Q: What surface of the target does the binder cover?

A: Mainly a helical face, with an adjoining loop and strand, on an OmpA-like domain-containing protein from Dechloromonas. The structures and binding effects here are all computed, not measured.

Q: These are the starting sequences.

Target: MPVLCLLTACAGQPSIAPSAPDKKGKRPAAVQVDEGKPLSEAQVIAAVDDEKSIYFASGQTMVDEPGKQKLQLHAARLKENPKLQVRLVGYTDDRGSSSYNLLIAEQRVDAVFRLLRSYGVPARQLQRYALGGEKNSNNCTSPACLAKMRRVELIDKE

Binder, an 83-residue minibinder: LQELLQGMTPEEQRAEIAYQRNKIEFFRFLARQALENIKQNPEKRAKYQRQFEERMEVTEILMAEFGPDPELTRQYEEIKASQ

Folding the sequences together gives this model.
């Protein structure tokens, strides 16, 4: 019996705290720390997928013009592939309190979600997660590294 | 909240309302966790009290964006009174 359902249509959306992370493998999971060797800032920066990331200035939750252009390309890709689902994962740098970082991450994810919706992407193709300050044993301190942390990642799930 | 719901089907609207409500409930859960951490680590009371206050403030911000909801208000006041 194919139960299939199919229900893809109402996929809700889990939300919140992830219930059981897969075995790390699926996203460039928070930069993994090798045994006993912290990653350099250059390695942290290189792990971020720029094509799939929308960046934000400190404390900002509005998407700038380059981010809007990138989202328009992703929206076209999503509309051409109606079964493709994308997870929007919000991050901040680790400055500030954890509670406010989670709020900012939620607001960034909602901003990206609203833009993709306004570009015609159905809500059922989008899932939202906010993780806030990214834990990283290398401690990102340079402005270039912190800028990579302030982002929303688009992670495909086919 | 109303602007976000425009263009959605009724089923999508119910899911979006539940998603926004779940955000509020999650921060309220974090605030309750901060109170529990005070019980577990009294020597760190100042740290966890500040976390509690911040998490309650975030909860309040999200509740204002969501709009009036008697049950969310009741739950907020209940945890605020329990500190």

How is each mutant judged?

A: Against the parent, the best design so far. Replacements are always in the binder, and the partners they touch belong to the target.

Q: I can only afford mutants that improve binding. Does tyrosine 19 to histidine with leucine 30 to threonine qualify? Tyr19 hydrogen-bonds to Glu106 and rests against Arg128; Leu30 has no stable partner.

A: It qualifies; predicted binding rises sharply, making this the parent. His19 keeps only Arg128, and Thr30 has no partner. The binder shifts, its Arg55 meeting Ser99 and its Lys23 losing a salt bridge to Glu106. The repositioning may matter, but neither replacement can be credited alone.

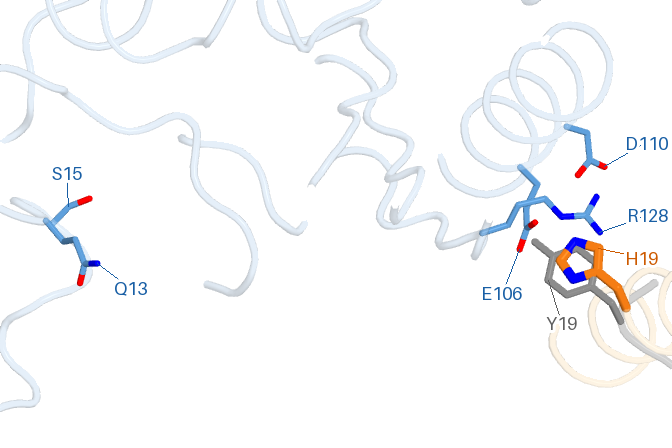
Tyrosine 19 to histidine near target Glu106 and Arg128, with the old side chain gray, the new orange and target residues blue. In every panel, a dashed line is a polar contact in that particular model; some don't hold up in repeat predictions, and the text doesn't count them.

Q: Explain what glutamate 16 to lysine does. Glu16 forms a salt bridge with Arg128.

A: It severely impairs predicted binding, and no reliable pose emerges. Lysine probably turns attraction to Arg128 into repulsion.

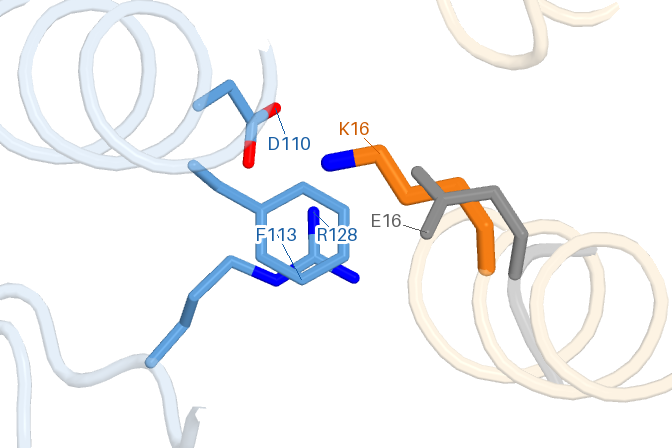
Glutamate 16 to lysine, overlaid on the parent's pose, near target Phe113 and Arg128.

Q: Is glutamate 54 to asparagine neutral? Glu54 hydrogen-bonds to Ser97 and lies against Tyr100.

A: No, it is predicted to be very detrimental, leaving the pose uncertain. Shorter and uncharged, asparagine may be unable to reproduce glutamate's fit.

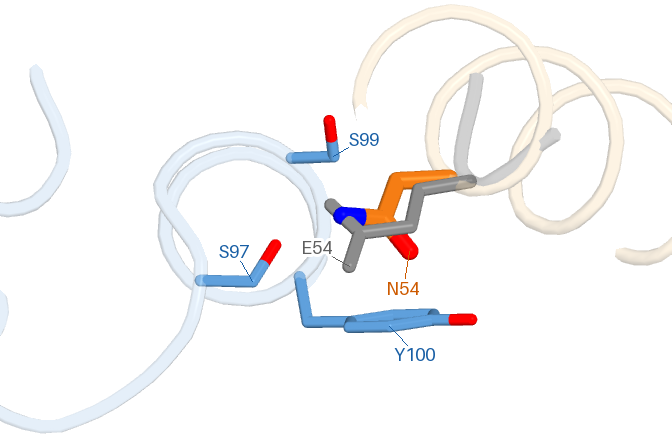
Glutamate 54 to asparagine, overlaid on the parent's pose, near target Ser97 and Tyr100.

Q: Does valine 58 to isoleucine earn a place in my budget? Val58 sits against Ser99, Tyr100 and Leu103.

A: It does; predicted binding goes up, and it becomes the parent. Ile58 keeps all three partners, while the binder's Phe26 gains Leu102. The extra carbon probably fills the space better while preserving valine's branching near the backbone.

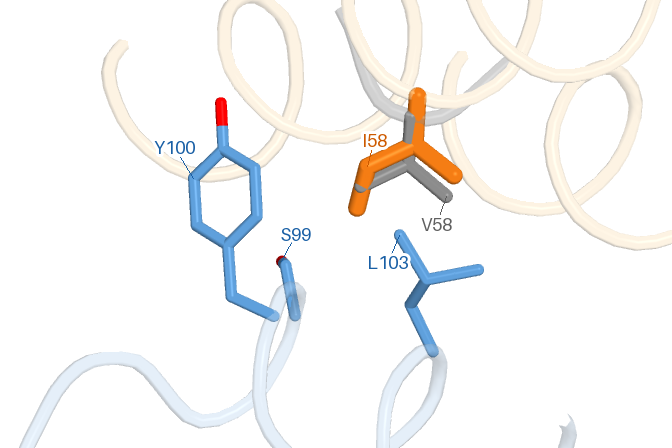
Valine 58 to isoleucine among target Ser99, Tyr100 and Leu103.

Q: What do glutamate 12 to alanine and histidine 19 to arginine do together? Glu12 pairs with Arg117, and His19 touches Arg128.

A: They greatly weaken predicted binding, with no dependable pose. Alanine cannot form the salt bridge, and Arg19 would bring positive charge beside Arg128; either could be responsible.

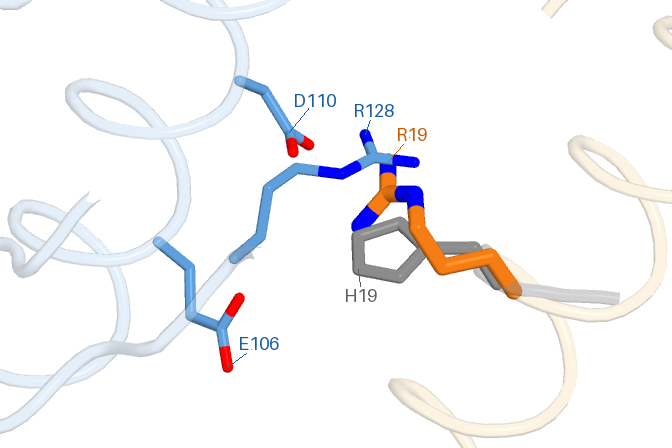
Histidine 19 to arginine, overlaid on the parent's pose, near target Glu106 and Arg128.

Q: Is glutamate 12 to arginine with glutamate 54 to aspartate neutral? Glu12 pairs with Arg117; Glu54 now hydrogen-bonds to Ser97 and Ser99 and touches Tyr100.

A: No, computed binding is far worse and the pose unresolved. Arg12 may repel Arg117, and aspartate, though still acidic, may fall short of the serines.

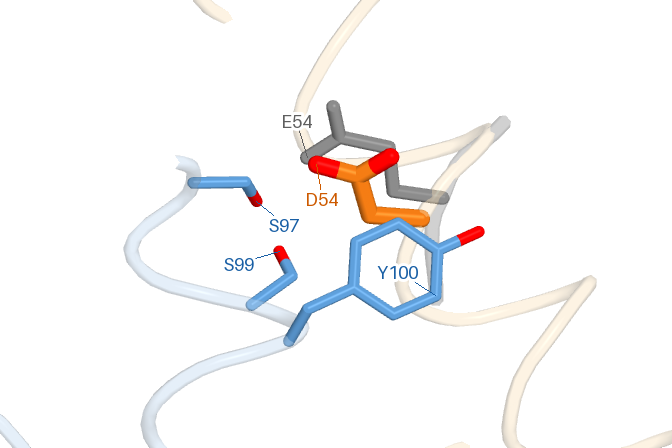
Glutamate 54 to aspartate, overlaid on the parent's pose, near target Ser97, Ser99 and Tyr100.

Q: Is isoleucine 61 to leucine worth paying for? Ile61 has no lasting contact in this parent.

A: It isn't; predicted binding is flat, so the parent stays. Leu61 just grazes Leu103, and the binder's Glu54 loses its bond to Ser99. The position seems peripheral.

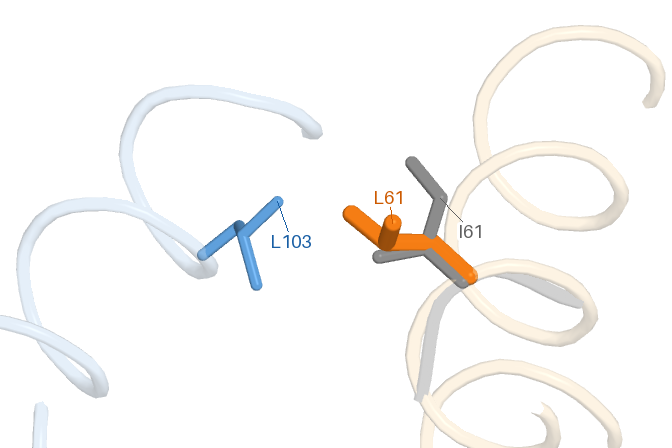
Isoleucine 61 to leucine beside target Leu103, with the parent overlaid on the new pose.

Q: Explain the effect of lysine 23 to asparagine with glutamate 57 to aspartate. Lys23 lies against Glu106 and pairs with Asp110; Glu57 hydrogen-bonds to Tyr100.

A: They badly impair predicted binding, and no trustworthy pose remains. Both side chains shorten, and losing the positive charge beside two target acids is a plausible cause, though it is not isolated.

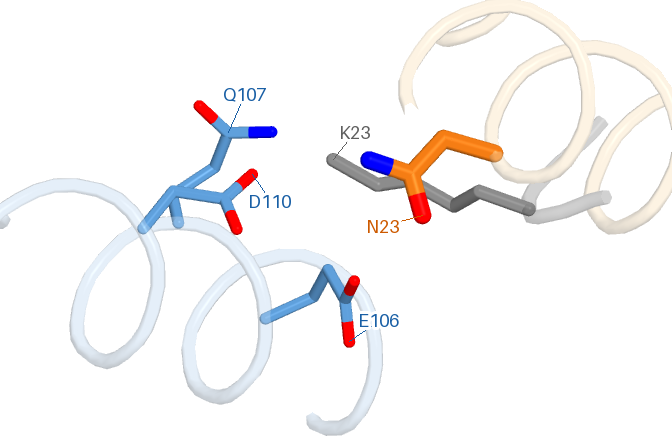
Lysine 23 to asparagine near target Glu106 and Asp110.

Q: Is glutamine 51 to histidine with glutamate 57 to glycine neutral? Gln51 brushes Ser98 and Ser99, and Glu57 bonds to Tyr100.

A: No, it is strongly detrimental in the prediction, with the binder's placement unclear. Glycine may destabilize the binder's second helix, or histidine may fit poorly by the serines.

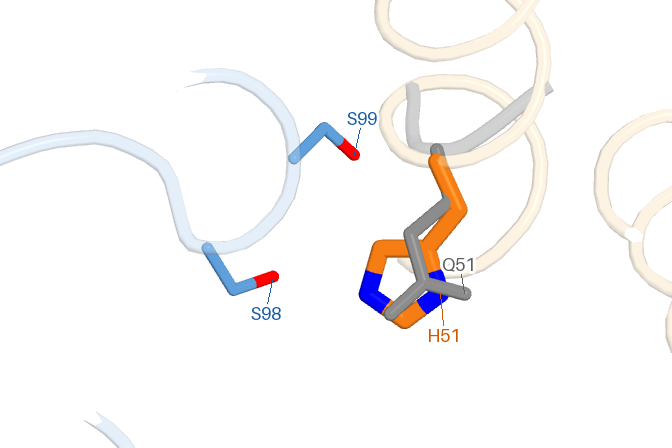
Glutamine 51 to histidine, overlaid on the parent's pose, near target Ser98 and Ser99.

Q: Does phenylalanine 26 to lysine with alanine 34 to serine make my budget? Phe26 rests on Leu102, while Ala34 has no regular partner.

A: It does; predicted binding increases, and both carry forward. Lys26 forms a salt bridge with Glu106, and Ser34 stays unengaged. The charge pair is the likelier explanation, although the two replacements are not separated.

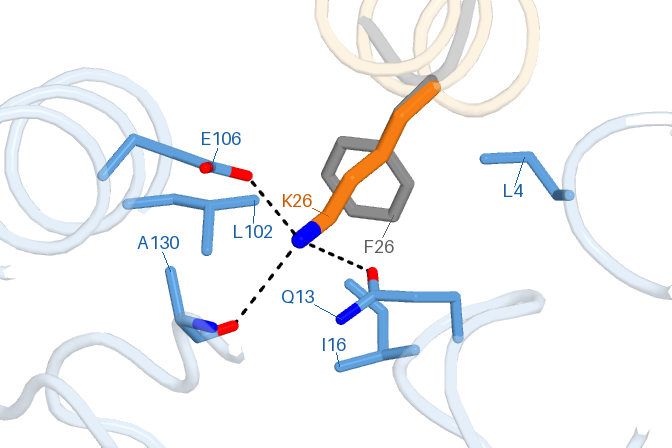
Phenylalanine 26 to lysine near target Leu102 and Glu106, with the parent overlaid on the new pose.

Q: What does threonine 30 to leucine do? Thr30 makes no persistent contact.

A: It enhances predicted binding, so the starting leucine returns to the parent. Leu30 lightly touches Leu102, while the binder's Glu54 loses a bond to Ser99. So faint a contact explains little; leucine's greater preference for helices may help.

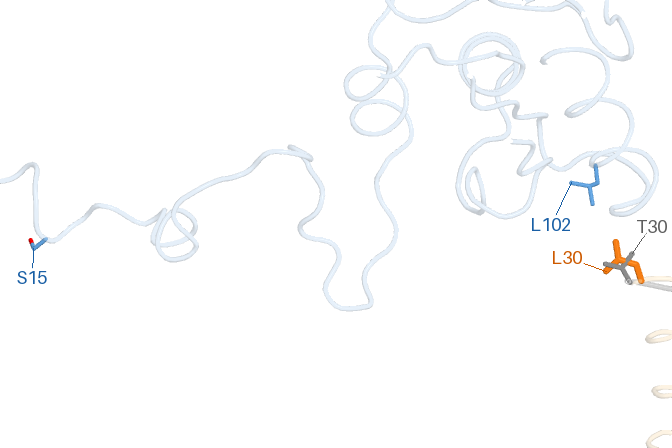
Threonine 30 to leucine near target Ser15 and Leu102.

Q: Is glutamate 54 to histidine neutral? Glu54 bonds to Ser97 and leans on Tyr100.

A: No, it is predicted to be detrimental. His54 keeps both interactions, so the contacts don't explain the loss. Glutamate's charge or flexibility may matter.

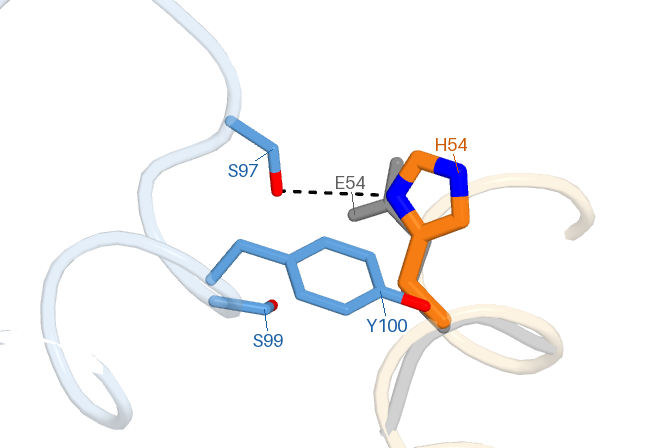
Glutamate 54 to histidine beside target Ser97 and Tyr100.

Q: Should my budget cover isoleucine 58 to leucine? Ile58 nestles against Ser99, Tyr100 and Leu103.

A: No; predicted binding goes down. Leu58 keeps Ser99 and Leu103 but loses Tyr100, as do the binder's Glu54 and Glu57. Leucine branches farther from the backbone, which probably disturbs the fit around that ring.

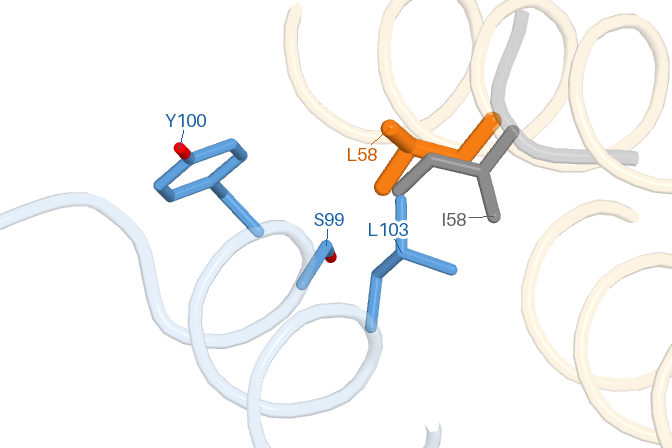
Isoleucine 58 to leucine among target Ser99, Tyr100 and Leu103.

Q: Explain what isoleucine 58 to leucine does alongside glutamate 57 to methionine. Both original residues contact Tyr100, and Ile58 also meets Ser99 and Leu103.

A: The pair impairs predicted binding. Met57 finds no stable partner, and the binder's Leu58 and Glu54 again miss Tyr100. This resembles Leu58 alone, which could account for the decline.

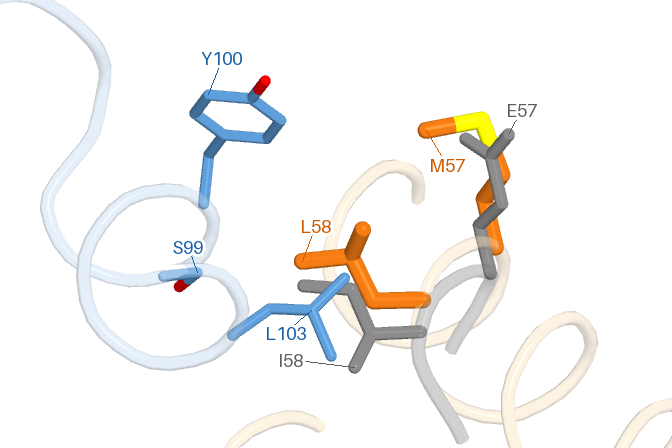
Isoleucine 58 to leucine and glutamate 57 to methionine near target Tyr100 and Leu103.

Q: Is leucine 4 to isoleucine with glutamate 57 to arginine neutral? Leu4, in a loop, touches Arg114; Glu57 bonds to Tyr100.

A: Yes, about neutral in the prediction, and the parent stays. Ile4 keeps Arg114, while Arg57 has no lasting contact. The bond to Tyr100 appears dispensable, unless Ile4 compensates.

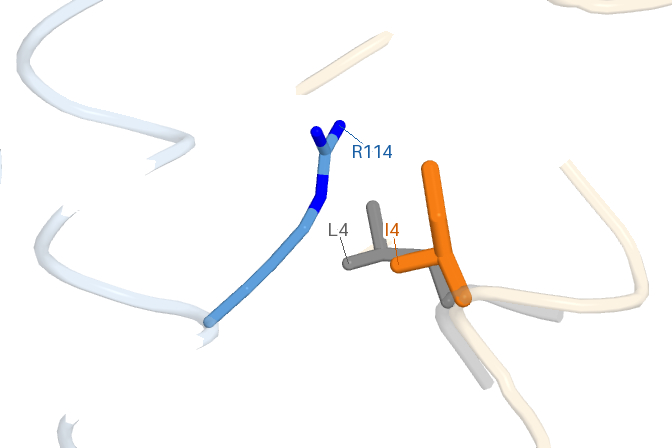
Leucine 4 to isoleucine beside target Arg114.

Q: Does histidine 19 to tyrosine qualify for my budget? His19 lies against Arg128.

A: It doesn't; predicted binding is essentially flat, so His19 remains. Tyr19 touches Arg128 too, suggesting either ring serves. With Leu30 also restored, the contacts leave the early gain from His19 and Thr30 unexplained.

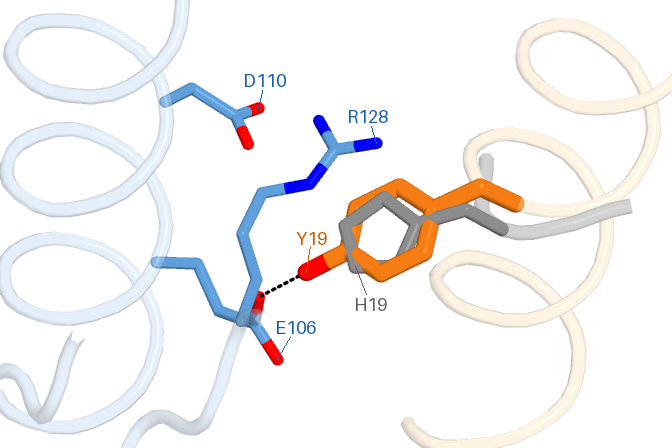
Histidine 19 to tyrosine near target Glu106 and Arg128.

Q: What do phenylalanine 27 to methionine and glutamate 54 to leucine do? Phe27 covers Leu102 and Leu103; Glu54 engages Ser97 and Tyr100.

A: They sharply reduce predicted binding, yielding no credible pose. Leucine's side chain cannot hydrogen-bond, and methionine may cover the target leucines less well. Since other replacements of Glu54 hurt by themselves, Met27's share is unclear.

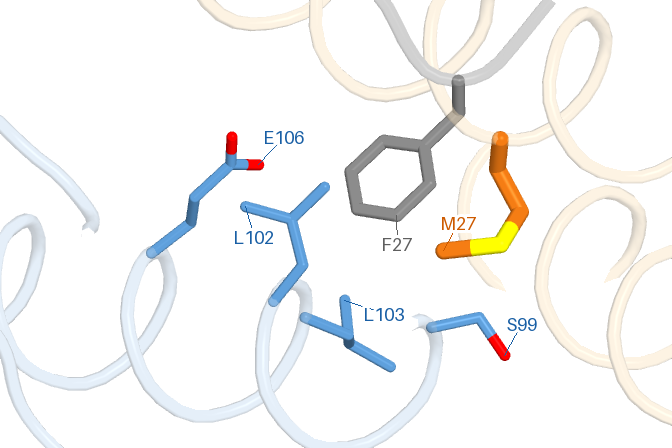
Phenylalanine 27 to methionine near target Leu102 and Leu103.

Q: Is glutamate 12 to serine with glutamate 54 to proline neutral? Glu12 pairs with Arg117, and Glu54 meets Ser97 and Tyr100.

A: No, it is predicted to be highly detrimental. Ser12 loses its partner, and Pro54 only skims Tyr100, possibly distorting its own helix. The binder shifts: its Leu4 gains Phe113, and Leu4 and Gln6 make backbone hydrogen bonds with Arg117. Meanwhile its His19 leaves Arg128, and its Lys23 and Lys26 leave Glu106.

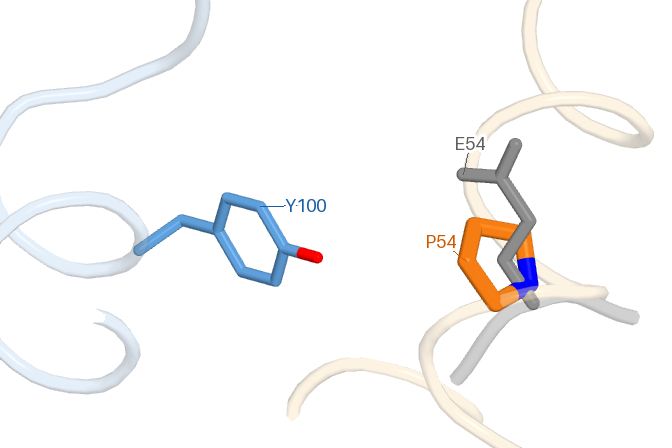
Glutamate 54 to proline beside target Tyr100, with the parent overlaid on the new pose.

Q: Which design is best overall?

A: The parent carrying His19, Lys26, Ser34 and Ile58, with Leu30 restored. It is predicted to bind far better than the start, with a confidently modelled interface.

Final binder: LQELLQGMTPEEQRAEIAHQRNKIEKFRFLARQSLENIKQNPEKRAKYQRQFEERMEITEILMAEFGPDPELTRQYEEIKASQ

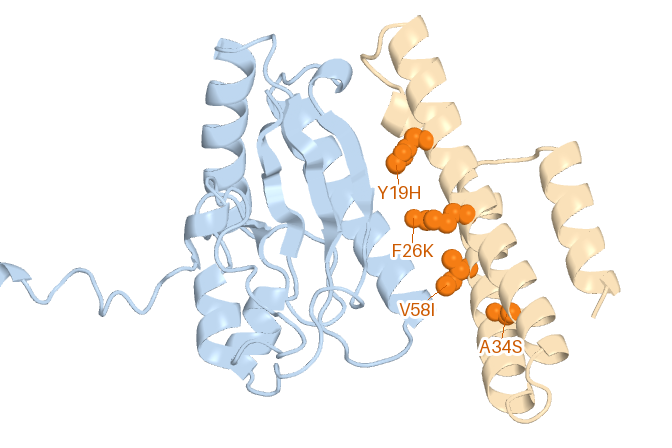
The final complex, with the target pale blue, the binder pale orange and side chains differing from the start as orange spheres.

Q: What does this target want from a binder?

A: The predictions favor complementary charges along the binder's first helix: Glu12 and Glu16 facing target Arg117 and Arg128, and Lys23 and Lys26 facing Asp110 and Glu106. Of these, only Glu16 is tested alone. Histidine or tyrosine suits position 19, and leucine beats threonine at 30.

Target Leu102 and Leu103 take hydrophobic cover from binder Phe27, with Leu62 also on Leu103. Binder Gln20 and Arg55 add hydrogen bonds to Asp110 and Ser99. Around target Ser97 and Tyr100, the predictions favor glutamate at binder position 54 and isoleucine at 58, while positions 4, 57 and 61 show some tolerance. They argue against positive charges facing the target's arginines, leucine at 58, and every tested replacement of Glu54.